Side-chain swaps in a nanobody against a colicin D domain protein

The target is a colicin D C-terminal domain-containing protein from Pseudomonadota.

Target sequence: MKTKKNTETLTKFKSAIEAHLADASTLPKGTYQREKGSTVFFNSKTNNMVIIGADGKFVSGWKLDPNTPQFKNYLNNGVLQ

Starting nanobody, numbered sequentially along the chain: QVQLQESGGGLVQAGGSLRLSCTTSGFTHKPLKISWFRQAPGEEREFVGAIRVSSGYTYYADSVKGRFTISRDNAKNTFYLQMNSLKTEDTAVYYCAAWVLVFLDKGSLKLYYYWGQGTQVTVSS

Structure prediction before any mutation:
């Protein structure tokens, strides 16, 4: 059952993903270790990422913390752990 | 079946111009954007520029800004990369790519991400 609030939340989610993928600084780079065959769409200005599975499905998205080993490994090796 | 085919590559002298074409077919959904990338031997694939399909908004890597222009044939599924004032460092295989974003029920989505096979551009001094 959809409510008015759930519809607004879905609209904001879709808009955020679309804006991220359309942004000039978002490029495909590397893969997510937990999702074989995935592609990470990383924005170098915001440090946001969107992970898309091999079948095209949205897997997850979050902002990488630049002070973590995960960030450094991703930049150096193209593998998001 | 979705296909992208680049054409228009070749040999050109520095300072010259080339126009690349990216012909798209088999799309059931309108792409979010069409992007151009290039790859020189021994280097990673480098972003060149893109066009947001719905708005026509274009943007470019700093290395080509002011020299390269992306456009679209309004009547056809063809996108162009006009390359002017070419430099030897522009020598690369040029690829077009299409990003298709499809929203599904319950907030799920799919991104389909397609590449062409590339066309060689060689800029001689």
């Amino acid at each position: 059952m959809k409510t008015k609030k759930n519809t607004e939340t879905l609209t904001k989610f879709k808009s955020a993903i679309e804006a991220h993928l359309a942004d000039a600084s978002t490029l495909p780079k590397g893969t997510y270790q937990r999702e074989k065959g995935s592609t990470v769409f990383f924005n170098s200005k915001t440090n946001n990422m969107v992970i898309i599975g091999a079948d095209g499905k949205f897997v997850s998205g979050w902002k990488l913390d630049p002070n973590t080993p995960q960030f450094k490994n991703y930049l150096n090796n193209g593998v998001l752990q | 079946q979705v296909q992208l085919q680049e054409s228009g590559g070749g040999l050109v002298q520095a300072g010259g111009s080339l126009r690349l074409s990216c012909t798209t077919s088999g799309f059931t959904h309108k792409p979010l954007k069409i992007s151009w990338f290039r790859q020189a031997p021994g280097e990673e694939r480098e972003f060149v520029g893109a066009i947001r399909v719905s708005s026509g908004y274009t943007y470019y890597a700093d290395s080509v800004k002011g020299r390269f222009t992306i456009s679209r044939d309004n009547a056809k599924n063809t996108f162009y990369l006009q390359m002017n004032s070419l430099k030897t460092e522009d020598t690369a295989v040029y690829y077009c790519a299409a990003w298709v974003l499809v929203f599904l029920d319950k907030g799920s989505l799919k991104l389909y991400y397609y590449w062409g096979q590339g066309t060689q551009v060689t800029v001689s001094s």

All structures and binding effects here are computed, not measured.

Nanobody Y113, in CDR3, rests against the target's P28 and F41. How does binding shift, if at all, with Y113I? It is predicted to shift upward. Isoleucine keeps only the F41 contact, so a compact hydrophobic group seems sufficient, though the contacts don't explain the gain. This variant becomes the template, the best design so far and the base for further swaps.

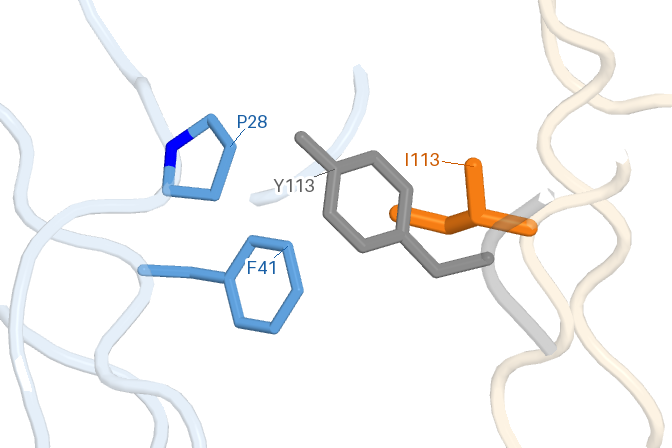
Y113I beside target P28 and F41, with the old side chain gray, the new one orange and target residues blue. Only one of the repeated predictions is pictured each time, with dashes for its possible hydrogen bonds; the discussion ignores those that don't recur across predictions.

Nanobody L32 touches target E18, L21 and A22. Its L109 meets target F13, I17 and F58, and its L111 meets L21, F41 and I52, with backbone hydrogen bonds to F58 and G56 respectively. What does L32D/L109W/L111Y do to engagement? Far weaker engagement is predicted, with no reliable bound pose. A charge and two bulky rings may fit these largely nonpolar surfaces poorly, but their effects can't be separated.

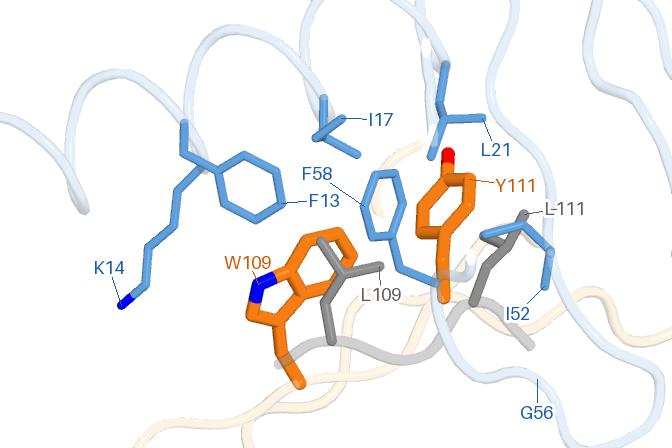
L109W and L111Y overlaid on the template's pose, near target F13, I17, L21, I52 and F58.

The nanobody's W99 lies against target P28 and F41. Does W99I weaken binding? Yes, in the prediction it does, and the complex becomes uncertain. Isoleucine is still hydrophobic, so the missing ingredient may be tryptophan's broad, flat ring, which suits proline and phenylalanine neighbours.

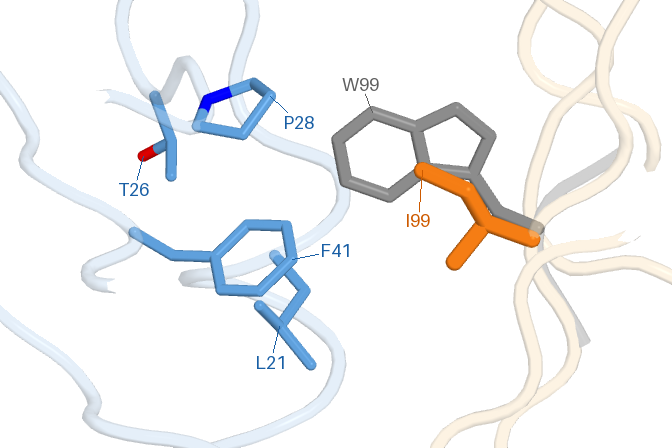
W99I near target L21, T26, P28 and F41.

While W99 covers that patch, nanobody F103 touches target K14, and nanobody K110 lies along target G56 and K57. Would we expect W99N/F103D/K110L to bind less well than the template? Yes, much weaker binding is expected, and no dependable pose emerges. Trading two aromatic rings for small polar groups plausibly costs packing, although no single swap can be blamed.

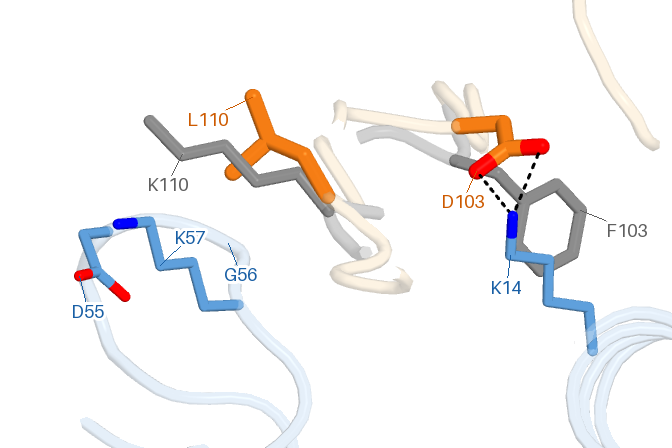
K110L and F103D near target K14, D55, G56 and K57.

Nanobody L109 nestles among target F13, I17 and F58. Does L109Q help or hurt? It hurts predicted binding badly, leaving the nanobody without a clear placement. Glutamine is close to leucine in size, which suggests that the trouble is a polar amide in a greasy site.

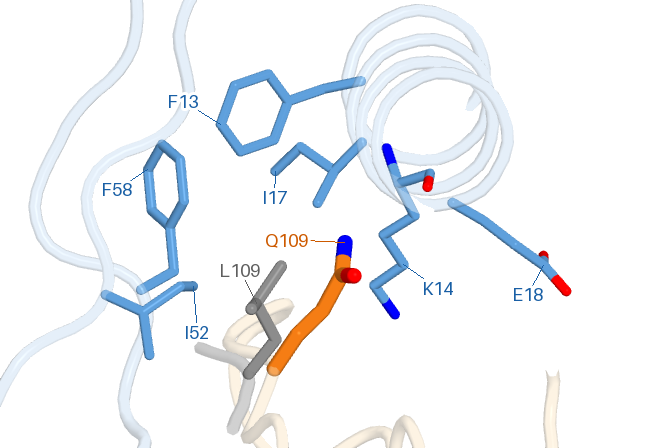
L109Q among target F13, K14, I17, I52 and F58.

Nanobody H29 and Y112 make no consistent contact, while K110 touches target G56 and K57. Does H29V/K110L/Y112A make a better binder? No, computed binding is about the same, so the template stays. V29 and A112 remain out of steady contact, and L110 touches the same pair as before. Lysine's positive charge therefore looks dispensable, at least in this combination.

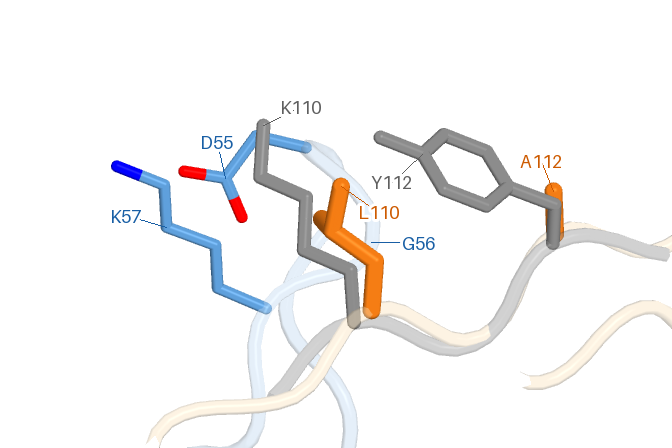
K110L and Y112A, with target D55, G56 and K57.

In CDR2, R52 leans on target A22 and hydrogen-bonds to its backbone. Which way, if any, does R52D move binding? The prediction moves sharply downward, with no trustworthy pose. A22 ends a helix, where exposed carbonyl oxygens would likely favor a long, positive hydrogen-bond donor over a short acid.

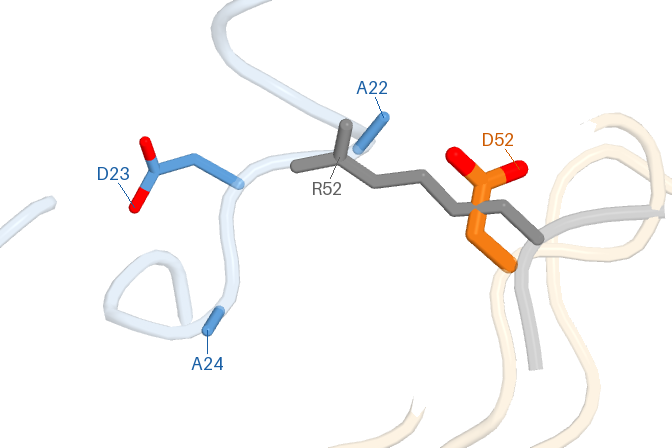
R52D near target A22, D23 and A24.

Nanobody K33 hydrogen-bonds to the backbone of target L21, while nanobody F103 and L109 cover target K14 and the F13, I17 and F58 cluster. What follows from K33V/F103W/L109Y? Engagement is predicted to be far weaker, and the pose is unresolved. Valine's side chain cannot make lysine's bond, and the larger rings may crowd the helix. Any of these could contribute.

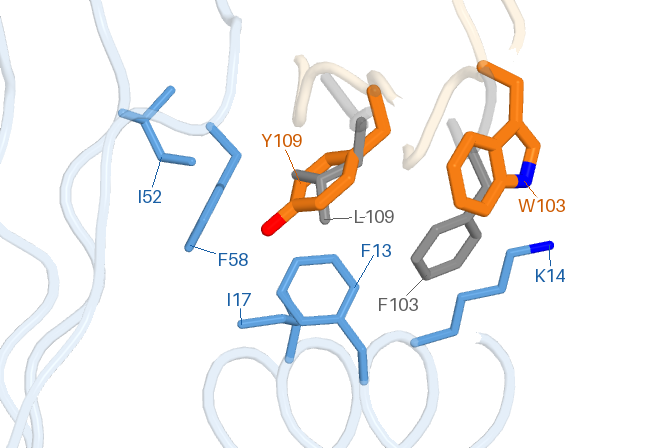
L109Y and F103W overlaid on the template's pose, near target F13, K14, I17 and F58.

Nanobody Y59 touches target A24 and hydrogen-bonds to the A22 backbone. Its W99 still meets target P28 and F41, and its K110 meets G56 and K57. Does Y59L/W99I/K110W weaken binding? Yes, modelled binding falls, and no firm pose appears. W99I is unfavorable alone, so this says little about the other two swaps.

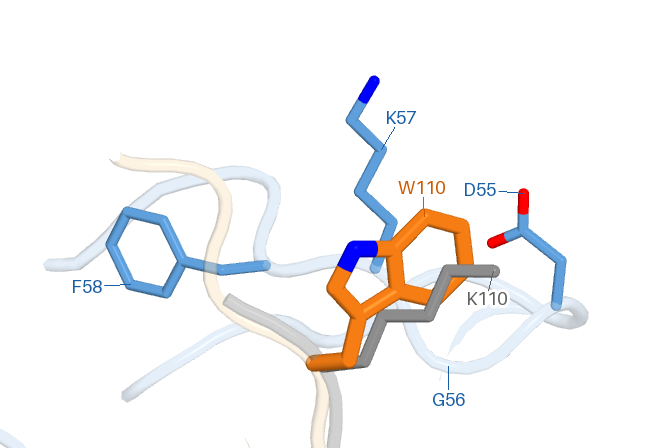
K110W beside target D55, G56, K57 and F58.

In CDR1, L32 sits against E18, L21 and A22 of the target helix. Should we anticipate weaker binding from L32V? No, much better binding is predicted, and this becomes the template. Valine touches only E18, but its neighbours adjust. Nanobody R52 reaches target A19, and nanobody L101 gains a backbone hydrogen bond to target K14. The nanobody's Y59 trades its bond to A22 for packing, while its F47 and W99 lose target L27 and P28 respectively. The shorter side chain may let the loops settle differently against the helix.

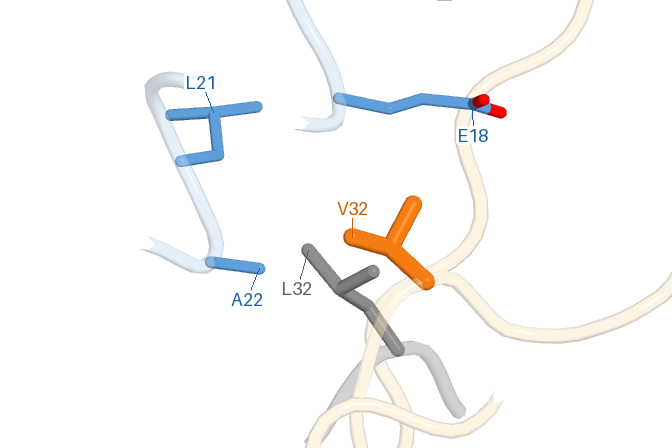
L32V beside target E18, L21 and A22.

Next door, nanobody K33 bonds to the target's L21 backbone and touches A22. Is K33Y a help or a hindrance? A major hindrance, by prediction, with no convincing pose. Tyrosine can donate a hydrogen bond, but its rigid, neutral ring probably can't stand in for a flexible, charged lysine.

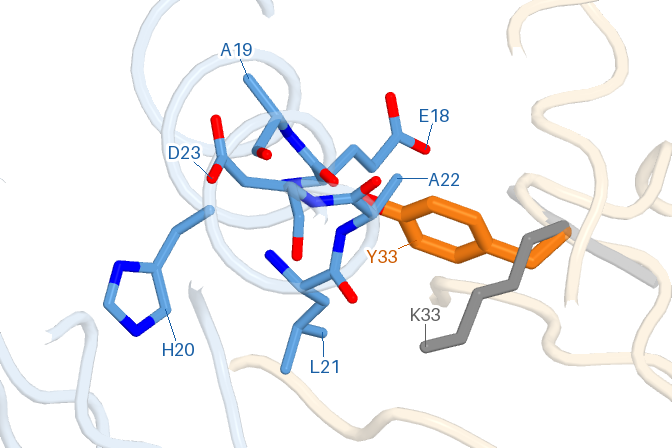
K33Y overlaid on the template's pose, near target E18 through D23.

Nanobody V32 touches target E18, its Y59 spans target A22 to A24, and its L109 contacts target F13, K14, I17 and F58. Does V32N/Y59R/L109N improve the binder? No, it is predicted to be far worse, and the pose shifts. N32 hydrogen-bonds to target E18 and R59 to target S25, but R59 also approaches the target's like-charged K45. N109 keeps only I17 and loses the backbone bond to F58. The new polar contacts apparently fail to offset lost packing and possible repulsion.

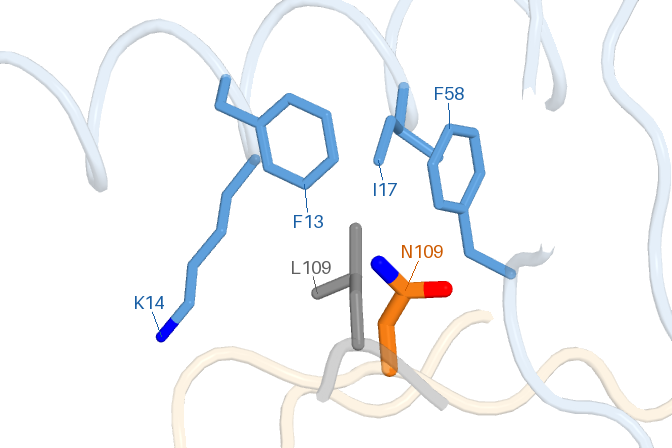
L109N near target F13, K14, I17 and F58.

This round returns to nanobody K33 and its hold on target L21 and A22. How does binding respond to K33L? Computed binding drops steeply, and the placement becomes unreliable. Leucine and tyrosine both lack lysine's charged tip, which suggests that this is what the helix end favors.

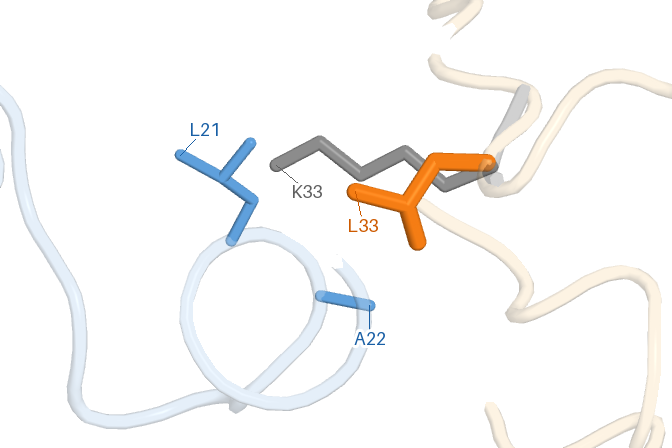
K33L overlaid on the template's pose, beside target L21 and A22.

Nanobody R52 now rests on target A19 and A22. What is the consequence of R52H for engagement? It is predicted to be much weaker, with no settled pose. Histidine is shorter and mostly neutral, so, as with aspartate, lost reach or lost positive charge could be responsible.

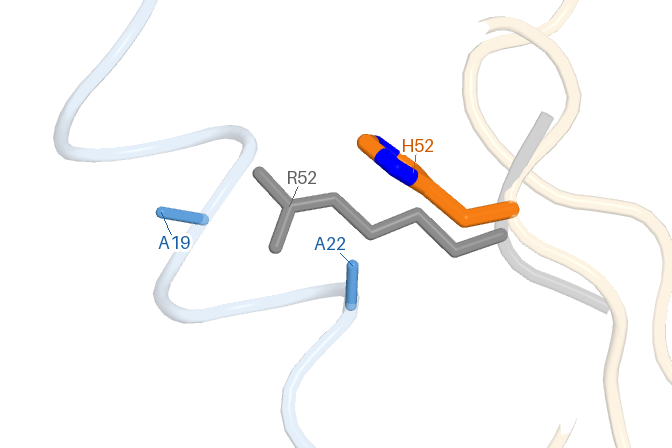
R52H beside target A19 and A22.

Nanobody V32 contacts target E18, its Y57 grazes target A24, and its F103 lies on target L10 and K14. Does V32L/Y57S/F103L weaken binding? No, it strengthens predicted binding and becomes the template. L32 touches E18 and A22, S57 still only brushes A24, and L103 keeps K14. Nanobody K33 adds bonds to the target backbone at D23 and T26, and framework F47 regains target L27, though the helix contacts that R52, Y59 and L101 gained with valine disappear. Since L32V alone is strongly favorable in the earlier template, the benefit may come from the other swaps or from the combination.

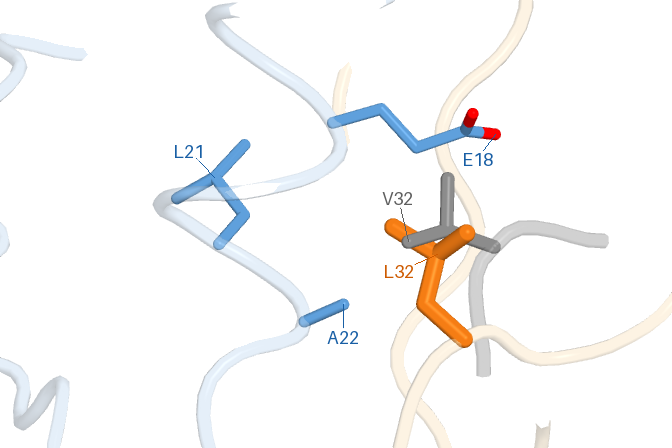
V32L beside target E18, L21 and A22.

Nanobody K110 now lies against only G56 of the target. Would K110S be expected to bind less well than the template? Yes, weaker binding is expected. Serine just skims G56 and K57. Given that leucine is tolerated in an earlier combination, side-chain length seems to matter more here than charge.

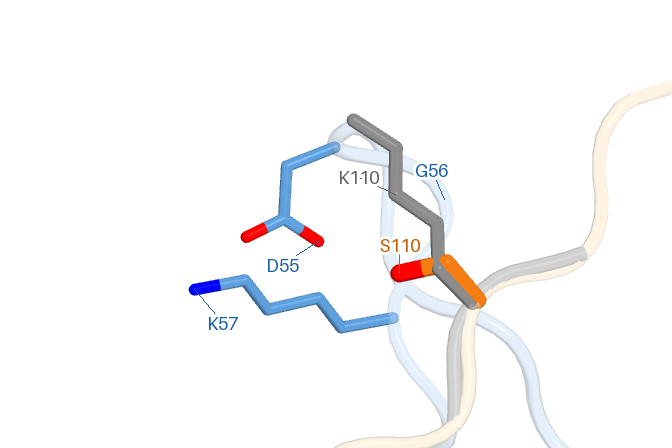
K110S near target D55, G56 and K57.

The best design overall carries Y57S/F103L/Y113I relative to the start, with leucine back at position 32. Its interface is confidently modelled, and its predicted binding is far better than the starting nanobody's.

Final sequence: QVQLQESGGGLVQAGGSLRLSCTTSGFTHKPLKISWFRQAPGEEREFVGAIRVSSGSTYYADSVKGRFTISRDNAKNTFYLQMNSLKTEDTAVYYCAAWVLVLLDKGSLKLYIYWGQGTQVTVSS

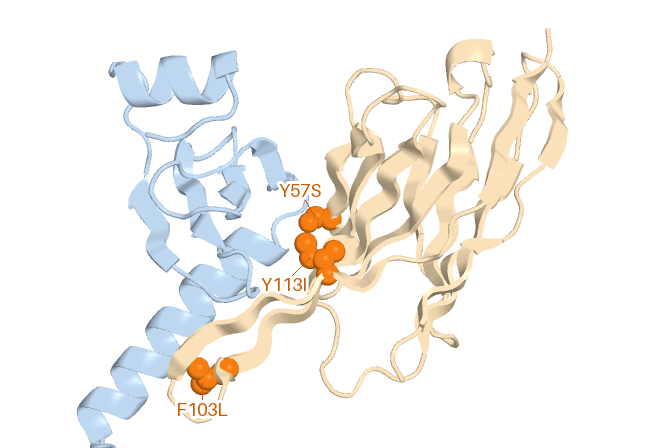
The final complex, with the target pale blue, the nanobody pale orange and side chains that differ from the start as orange spheres.

What does this target want from a binder? The predictions favor a hydrophobic CDR3. Nanobody L109 sits against target F13 and I17, L101 along the same helix, and L111 against target F41 and I52, with backbone bonds tying the loop to target F58 and G56. Around target F41, they prefer tryptophan to isoleucine at nanobody position 99, but isoleucine to tyrosine at 113. At the end of the target helix, they favor the nanobody's long, positive K33 and R52. Position 32 suits valine or leucine, depending on context, and 103 accommodates leucine.

The predictions argue against replacing K33 or R52, putting a polar residue at 109, or shrinking 99 to isoleucine or 110 to serine. Large rings at 109 and 111 also look unfavorable, though they appear only alongside other swaps.